How can a small protein hold a surface that offers grease, bare backbone and charges of both signs, all within a few residues of each other? A good binder has to answer each feature with suitable chemistry and still fold into one well-defined shape. The target here is a solute-binding protein family 3/N-terminal domain-containing protein from the Telluria group, and the binder is an 87-residue minibinder. Every structure and every effect on binding below is computed, not measured, so whether any of these designs really binds is unknown.

Target sequence: MAVVVKHGKAAGVVPELLDELGDKHGCKFVFPVVPRARLEMLFRAADADLIVLSTRSPERDIAGTYIPVFKYRAVLVGIKPLDSAVQTVDALLRQTGLRIAVVRGFDYGPAYRKLLEPAVASRVQYANDLNDLMRRIQANIADVTILPYSSAYNTIIEDPRLSGLDSQLTISALDDIPWQDAGFYVSRRTLPVADQTALIEMLGSEEVGNHILKSLSKVIPPAVFSLTAKRH

Starting binder sequence: MESEYGLSSRKGGKGKKRKIRALLASEDYEEQLVYQFMVFLLEGKDPEDFISKFFKSEEELEEFLEKKDFEKIEEEFKKFRDIFLKQ

Co-folded model of the target and the binder:
Amino acid sequence: MAVVVKHGKAAGVVPELLDELGDKHGCKFVFPVVPRARLEMLFRAADADLIVLSTRSPERDIAGTYIPVFKYRAVLVGIKPLDSAVQTVDALLRQTGLRIAVVRGFDYGPAYRKLLEPAVASRVQYANDLNDLMRRIQANIADVTILPYSSAYNTIIEDPRLSGLDSQLTISALDDIPWQDAGFYVSRRTLPVADQTALIEMLGSEEVGNHILKSLSKVIPPAVFSLTAKRH
Amino acid sequence: MESEYGLSSRKGGKGKKRKIRALLASEDYEEQLVYQFMVFLLEGKDPEDFISKFFKSEEELEEFLEKKDFEKIEEEFKKFRDIFLKQ
Repeated sequence: MAVVVKHGKAAGVVPELLDELGDKHGCKFVFPVVPRARLEMLFRAADADLIVLSTRSPERDIAGTYIPVFKYRAVLVGIKPLDSAVQTVDALLRQTGLRIAVVRGFDYGPAYRKLLEPAVASRVQYANDLNDLMRRIQANIADVTILPYSSAYNTIIEDPRLSGLDSQLTISALDDIPWQDAGFYVSRRTLPVADQTALIEMLGSEEVGNHILKSLSKVIPPAVFSLTAKRH
Repeated sequence: MESEYGLSSRKGGKGKKRKIRALLASEDYEEQLVYQFMVFLLEGKDPEDFISKFFKSEEELEEFLEKKDFEKIEEEFKKFRDIFLKQ
């Protein structure tokens, strides 16, 4: 997908593109992989030059310049056909026979947060990580979750115990889950202004954005792609 | 691109390619939730909002935080607190 970690190394569409751009243009990108909350703290503390695939925030805008590239959204994911009337989180919750799982700590906006309210706690299972969540769906312990497609897909392909589950996924959109930006941050604190300008121009080019979207469209099924990804 | 985009080989030192540290996030790391809690505390937010959002009880939170891997994160919490207080 856009970012994948294999054997402690970064892979996927964006790291591969940046490696090629670095080779072409005389710099070397190195990709430390850290928990997202730690990544944000490191960037604010001037301990990184770039963030790969982040949303925009006021706190990070103080430390760096945001370059939007594409939009994505979390989708409803399961392995059984779902009633087409389920088009919102509220409609999902009204399907009282459905067992919902979420990963502890995930948050995909105000509608998603309805799943985290005490009033619905009996309807929602908390998985400790993505592998646990997908195994619950595979084992018919949970019916559905809400995730970005890439999170579900990458989890399946990296875990041998989940082999083949990717071909069984049923994906549908929820109207009240918002599109989110995915893009780069370029530090204003760790880079000379000339280098900031060059990175902003390189990463913000139509060519880079189109390449990333084209590469994603090759690995995401066409019907799913339109539900979950688009140009900024 | 070096001339076109202004990138310089001097960033990395003695005329070699400049290294650009480009952070990648992984949401699969076991430590993610403890870092989220640490950020909540550093930002002065109400810890009960964190607990009610992601845990069904304080006992569940305490069990999660007592796993051995999260003890190492406490030392990093102190480091970030010191960094943010100096800013």

On the target, strand residues near Lys28 to Val34 and Asp49 to Val52 expose backbone. Val3, Ala10, Phe31 and Val52 form a greasy pocket, and Met41 and Leu42 a second oily patch. Asp23, Asp47 and Asp195 bring negative charge; Arg38, Arg44 and Arg104 bring positive charge. The binder lays its strand 1 (residues 19 to 23) between the target's strands and places its helices over the rest. Each variant below changes the working design, the best one so far.

Problem 1. The variant combines E27F, Y35D and F55Q. In the binder's first helix, Tyr35 packs on target Pro35, Ala37 and Arg38 and hydrogen-bonds to Arg38. Phe55 packs on target Arg104, while Glu27 has only slight contact with the target. What happens to binding?

Solution. Predicted affinity is much lower, and the working design stays. The model no longer settles on a reliable placement, so there are no new contacts to read. One likely factor is that Asp35 is too short and polar to replace an aromatic ring over Pro35, but the three mutations cannot be separated.

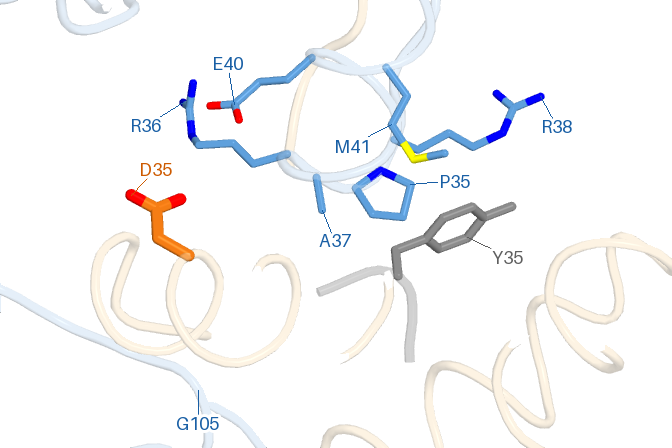
Close-up of Y35D, laid onto the earlier design's pose, with the old side chain gray, the new one orange and target residues, including Pro35, Ala37 and Arg38, blue. Here and below, any dashes link polar atoms that lie close in one sampled model; only those that persist from model to model count as bonds in the text.

Problem 2. L23I and L24F reshape two neighbors at the end of strand 1. Leu23 packs on target Pro32, Leu39, Leu42 and Ala48; Leu24 fills the pocket of Val3, Ala10, Phe31, Val33 and Val52. Does a branched residue beside an aromatic one suit this site?

Solution. The modelled interaction gets weaker, so neither mutation is kept. Ile23 loses Leu42 but gains Ile51. Phe24 reaches Val5 but loses Val52 and one of its two backbone hydrogen bonds, the one to Pro32. The bulkier ring probably shifts this stretch of backbone.

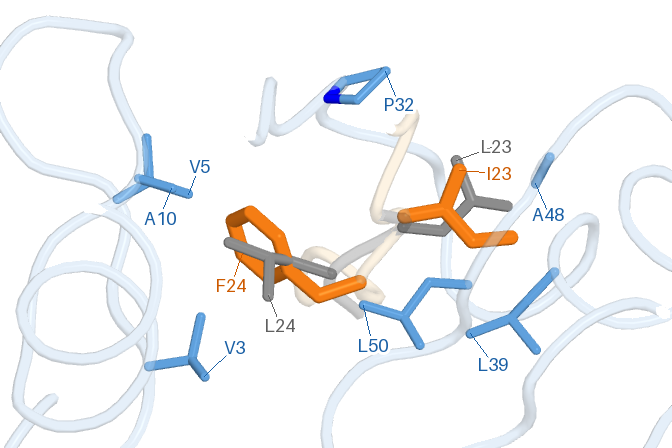
Close-up of L24F and L23I with target residues including Val3, Ala10, Pro32 and Leu39.

Problem 3. R21M comes with E4P and E43Q. Arg21, in strand 1, packs on target Val30, and its side chain hydrogen-bonds to the backbone of Asp47. Glu4 and Glu43 have no steady contact with the target. Can an oily side chain do the work of Arg21?

Solution. This variant is predicted to bind less well and is set aside. Met21 packs on target Pro32 and Ala48 and keeps the strand's backbone pairing with Asp49 and Leu50, but its link to Asp47 is gone. Met carries no charge to offer an acidic neighbor, which may explain part of the loss.

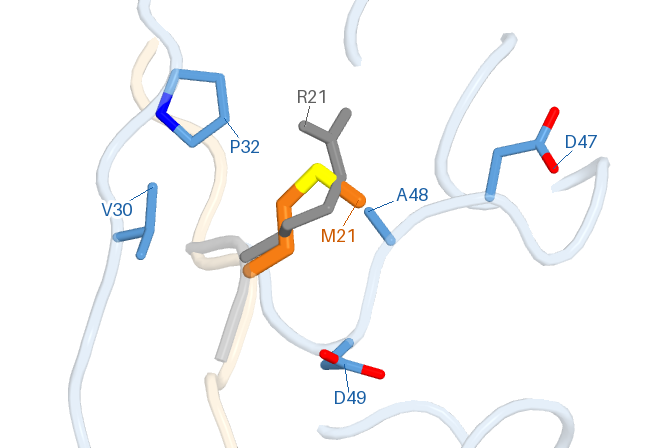
Close-up of R21M with target residues Val30, Pro32, Asp47, Ala48 and Asp49.

Problem 4. Y35M, E60Q and F84A touch three helices. Tyr35 has the contacts described above, Glu60 forms a salt bridge with target Arg104, and Phe84 packs on target Met41. How much does the interface depend on this trio?

Solution. The modelled interaction gets far weaker, and the working design is unchanged. Again no dependable pose emerges. Together the mutations remove a polar ring, a charge and a large greasy side chain, each of which had a partner on the target; which loss matters most is unknown.

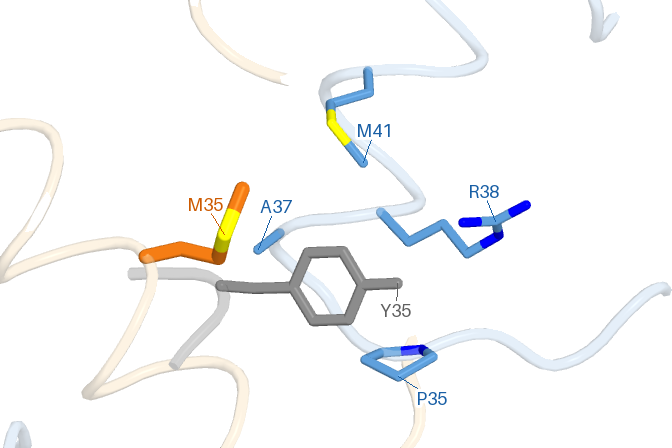
Close-up of Y35M with target residues Pro35, Ala37, Arg38 and Met41.

Problem 5. In Y5H and Q36A, the first position lies in the N-terminal loop, where Tyr5 packs on target His25, Ala198, Glu201 and Met202. The second is in helix 1, where the Gln36 side chain hydrogen-bonds to the backbone of Gly105. What do these contacts contribute?

Solution. Predicted affinity is essentially unchanged, and the working design is retained. His5 makes no steady contact, and Ala36 only grazes target Ala37. Elsewhere, binder Tyr29 gains a hydrogen bond to the backbone of Arg104, while Gln32 loses its contacts with Arg36 and Ala37. The gain may offset some of the losses, though the contacts do not settle it.

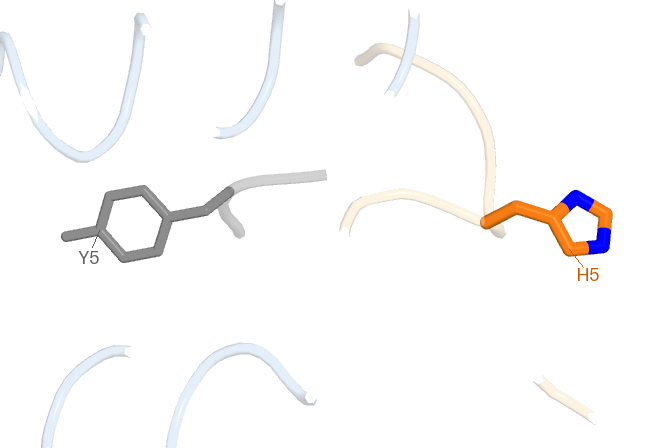
Close-up of Y5H, with the old binder laid onto the new pose; no target residue is close enough to be drawn.

Problem 6. L24F returns, now with E2S and L42M. Leu24 sits in the same greasy pocket; Glu2 and Leu42 lightly touch target His25 and Met41. Does Phe24 fare differently in this company?

Solution. The modelled interaction is weaker, and nothing is carried forward. Phe24 keeps both backbone hydrogen bonds this time and adds target Pro15, but gives up Val33. Farther off, Gln36 lets go of Gly105 and Leu33 of Arg104. The pocket may have little room for a large ring, although the other two mutations could contribute.

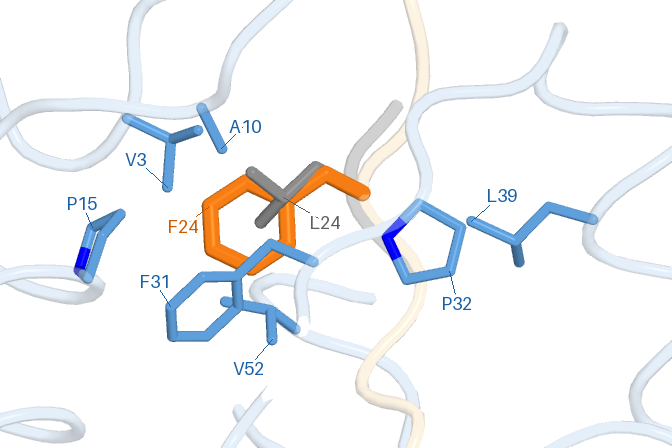
Close-up of L24F with target residues including Val3, Ala10, Pro15, Phe31 and Val52.

Problem 7. A22L, L23M and A25V all fall in or just after strand 1. Ala22 packs on target Phe31 and Leu50, Leu23 on Pro32, Leu39, Leu42 and Ala48, and Ala25 on Arg36. Would more side-chain bulk help here?

Solution. Predicted affinity drops sharply, and the working design stands. The binder's placement becomes uncertain. Larger side chains at the two alanines may crowd a strand that has to lie close to the target, but no single mutation can be blamed.

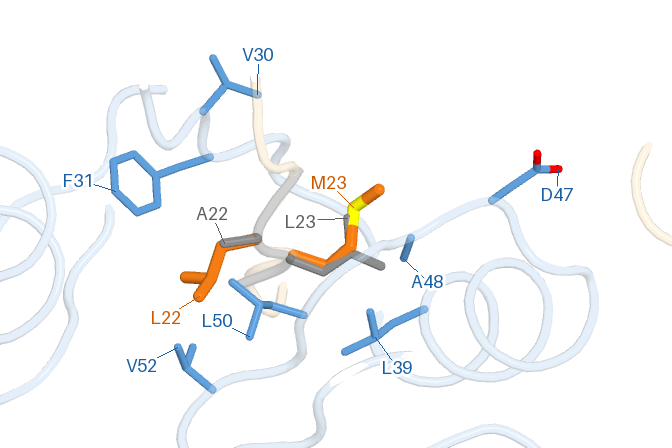
Close-up of L23M and A22L with target residues including Val30, Phe31, Leu39, Ala48 and Leu50.

Problem 8. Three charged residues change in R18I, K53H and E76Q. Arg18 forms a salt bridge with target Asp195, Lys53 with Asp107, and Glu76 with Arg38. Can the interface spare these charges?

Solution. The variant is predicted to bind far less well, and it is dropped. No trustworthy pose remains. Ile and Gln are neutral, and His is mostly so near neutral pH, so all three salt bridges are probably lost or weakened together.

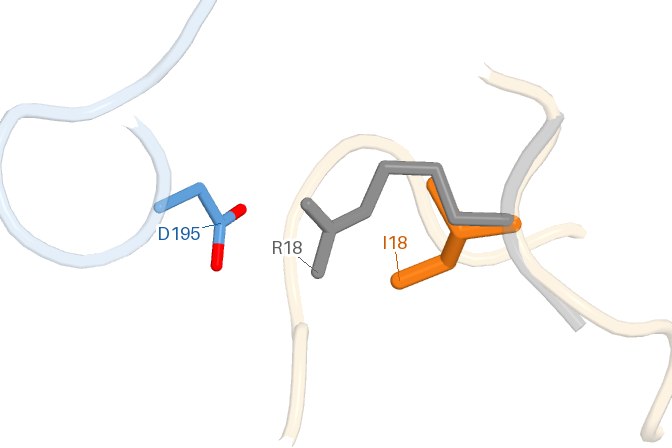
Close-up of R18I with target residue Asp195.

Problem 9. Y35L is paired with F54Y. Tyr35 packs on target Pro35, Ala37 and Arg38 and hydrogen-bonds to Arg38; Phe54, in helix 2, packs on Arg104 and Gly105. What does the site make of a greasy residue at 35 and a hydroxyl at 54?

Solution. Predicted affinity is lower, so both positions revert. Leu35 touches only Pro35. Tyr54 keeps its backbone hydrogen bond to Arg104 but packs on Gly105 alone. Leu lacks the polar group that reaches Arg38, a plausible part of the cost.

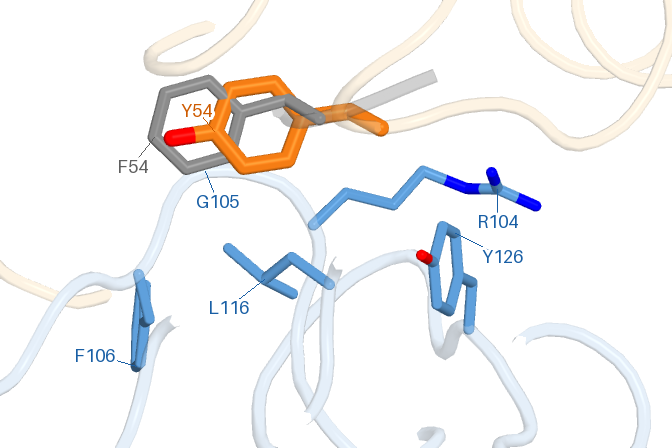
Close-up of F54Y with target residues Arg104, Gly105, Phe106, Leu116 and Tyr126.

Problem 10. The variant carries K11R, L24V and F54E. Lys11 has no steady contact, Leu24 fills its greasy pocket, and Phe54 packs on target Arg104 and Gly105. How does it compare?

Solution. The modelled interaction gets stronger, and this variant becomes the working design. Arg11 still touches nothing steadily, and Val24 repeats every contact of Leu24. Glu54 stays against Arg104, and its side chain now hydrogen-bonds to the backbone of Gly105. An acid beside a positive Arg is a reasonable explanation, but the mutations are not tested apart.

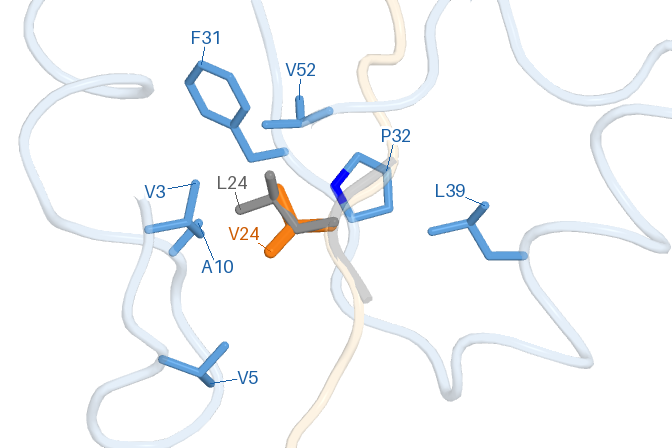
Close-up of L24V with target residues including Val3, Ala10, Phe31 and Val52.

Problem 11. K17V, R18W and E31L alter the new working design. Lys17 and Arg18 form salt bridges with target Asp23 and Asp195, and Glu31 packs on Pro35. Can uncharged side chains take over?

Solution. Predicted affinity is much lower, and the mutations are discarded. Val17 still packs on Cys27 and Lys28, and Trp18 keeps the backbone pairing with Lys28, but both salt bridges vanish and Leu31 finds no steady partner. Losing two positive charges opposite two acids is the likeliest reason.

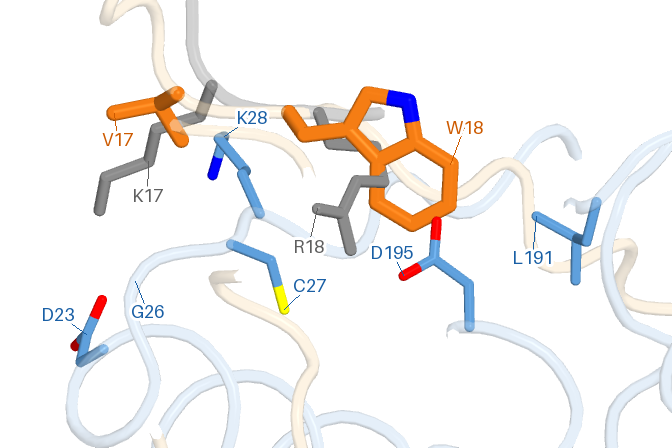
Close-up of R18W and K17V with target residues including Asp23, Cys27, Lys28 and Asp195.

Problem 12. Y29E joins E54Y. Tyr29, in helix 1, packs on target Phe106, Asp129 and Leu130; Glu54 packs on Arg104 and hydrogen-bonds to the backbone of Gly105. Is an acid at 29 and a ring at 54 a good exchange?

Solution. The modelled interaction gets weaker, and the working design holds. Glu29 keeps its neighbors and adds Val103, yet its negative charge now sits near that of Asp129. Tyr54 packs on Gly105 and Leu116 without the side-chain hydrogen bond. Repulsion at 29 may contribute, as may the change at 54.

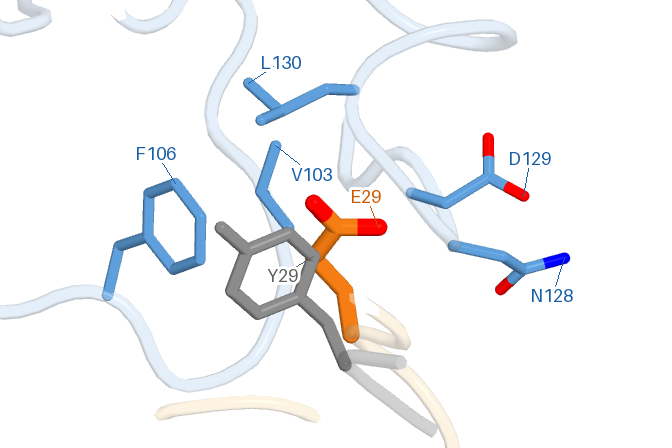
Close-up of Y29E with target residues including Val103, Phe106, Asp129 and Leu130.

Problem 13. In R21K and F84Y, Arg21 packs on target Val30 and forms a salt bridge with Asp47, while Phe84, in helix 4, packs on Met41 and Arg44. Do such close relatives change anything?

Solution. Predicted affinity is higher, and both mutations are carried forward. Lys21 keeps the salt bridge and the backbone pairing, and packs on Pro32 and Ala48 instead of Val30. Tyr84 has the same neighbors as Phe84. Lys preserves the positive charge that Asp47 calls for, but the contacts do not show which mutation brings the gain.

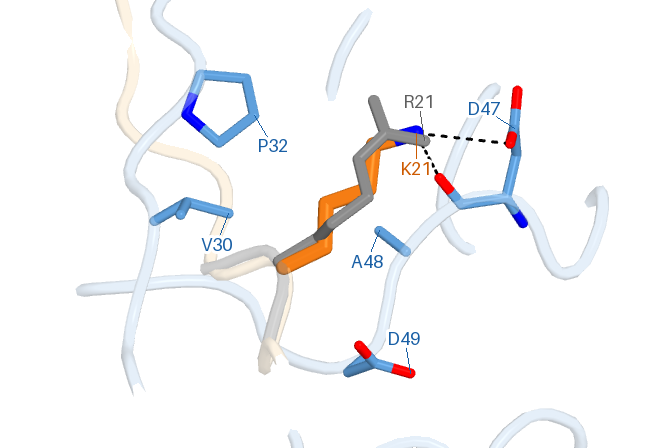
Close-up of R21K with target residues Val30, Pro32, Asp47, Ala48 and Asp49.

Problem 14. The next variant has E4K, I83V and Q87E. Glu4 has no steady contact, Ile83 packs on target Ala45, and Gln87, at the C-terminus, hydrogen-bonds to Arg44 and its backbone. Is a negative charge useful beside Arg44?

Solution. The modelled interaction gets far weaker, and the working design stays. Yet Glu87 forms salt bridges with Arg44 and Arg189, and Val83 touches both Arg44 and Ala45. Lys53 and Lys56 lose some of their hold on Tyr126 and Ala121. These contacts do not explain so large a drop.

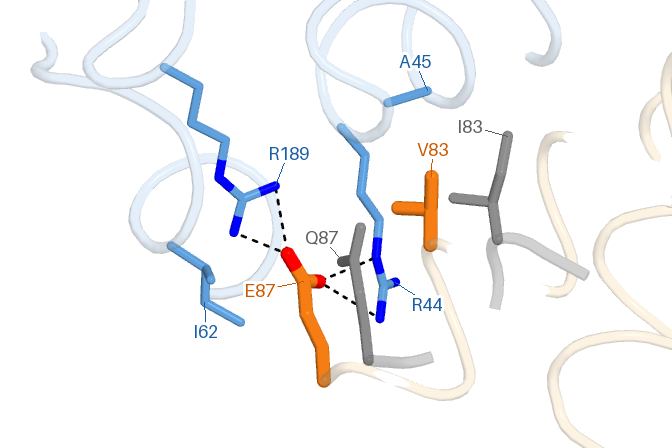
Close-up of Q87E and I83V with target residues Arg44, Ala45, Ile62 and Arg189.

Problem 15. E54Y appears again, this time with E4K. Glu54 makes a backbone hydrogen bond to target Arg104 and a side-chain one to the backbone of Gly105; Glu4 touches nothing steadily. What does the ring bring?

Solution. The variant is predicted to bind less well and is not adopted. Tyr54 only packs on Gly105, with both hydrogen bonds gone, and Lys4 remains without a steady contact. Losing the acid near Arg104 is a plausible cause, though E4K is not excluded.

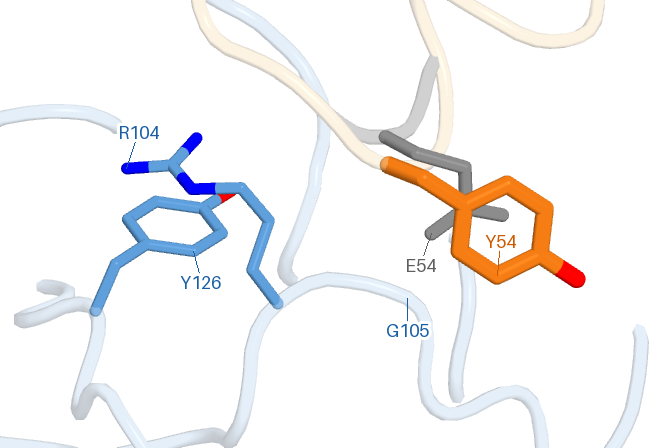
Close-up of E54Y with target residues Arg104, Gly105 and Tyr126.

Problem 16. K21M, E27Y and Q87Y change the strand and two loops. Lys21 forms a salt bridge with target Asp47, Glu27 lightly touches Val5 and Asn154, and Gln87 hydrogen-bonds to Arg44. Can packing replace polar contacts?

Solution. Predicted affinity falls steeply, and all three mutations are rejected. Met21 still packs on Pro32 and Ala48 but loses Asp47. Tyr27 gains Phe106 and a hydrogen bond to the backbone of Arg104; Tyr87 trades Arg44 for Ile62 and Arg189. The new packing apparently does not repay the lost polar contacts.

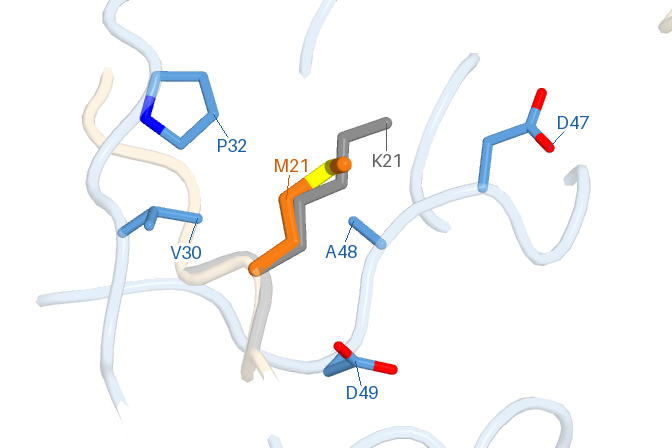
Close-up of K21M with target residues Val30, Pro32, Asp47, Ala48 and Asp49.

The best design overall is therefore the one that takes up R21K and F84Y on top of K11R, L24V and F54E. Its predicted affinity is far higher than that of the starting design.

Final binder sequence: MESEYGLSSRRGGKGKKRKIKALVASEDYEEQLVYQFMVFLLEGKDPEDFISKEFKSEEELEEFLEKKDFEKIEEEFKKFRDIYLKQ

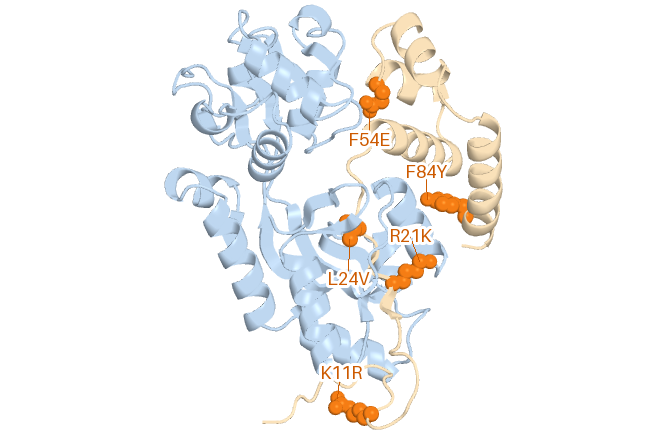
The whole final complex, with the target pale blue, the binder pale orange and the side chains that differ from the start shown as orange spheres.

What does this target want from a binder? The predictions favor a strand that pairs with the target's exposed backbone, carrying a small residue at 22 and a greasy one at 23. Position 24 needs a compact greasy side chain: Val appears in the best design, while Phe is in a weaker variant both times. Position 21 suits a positive charge facing Asp47, since both variants with Met there do worse. Arg18 and Lys17 appear to serve Asp195 and Asp23 in the same way, and Lys53 pairs with Asp107.

On the helices, Tyr35 looks hard to replace, as Asp, Met and Leu all appear in losing variants. Position 54 seems to favor Glu near Arg104 over Tyr, and an aromatic residue at 84 suits Met41. Gln87 is best left alone, even though the contacts do not say why Glu fails there. The things to avoid are neutral residues opposite the target's acids, extra bulk along the strand, and an acid near Asp129. Most of these lessons come from mutations made together, so they are guides to what to test singly, not settled rules.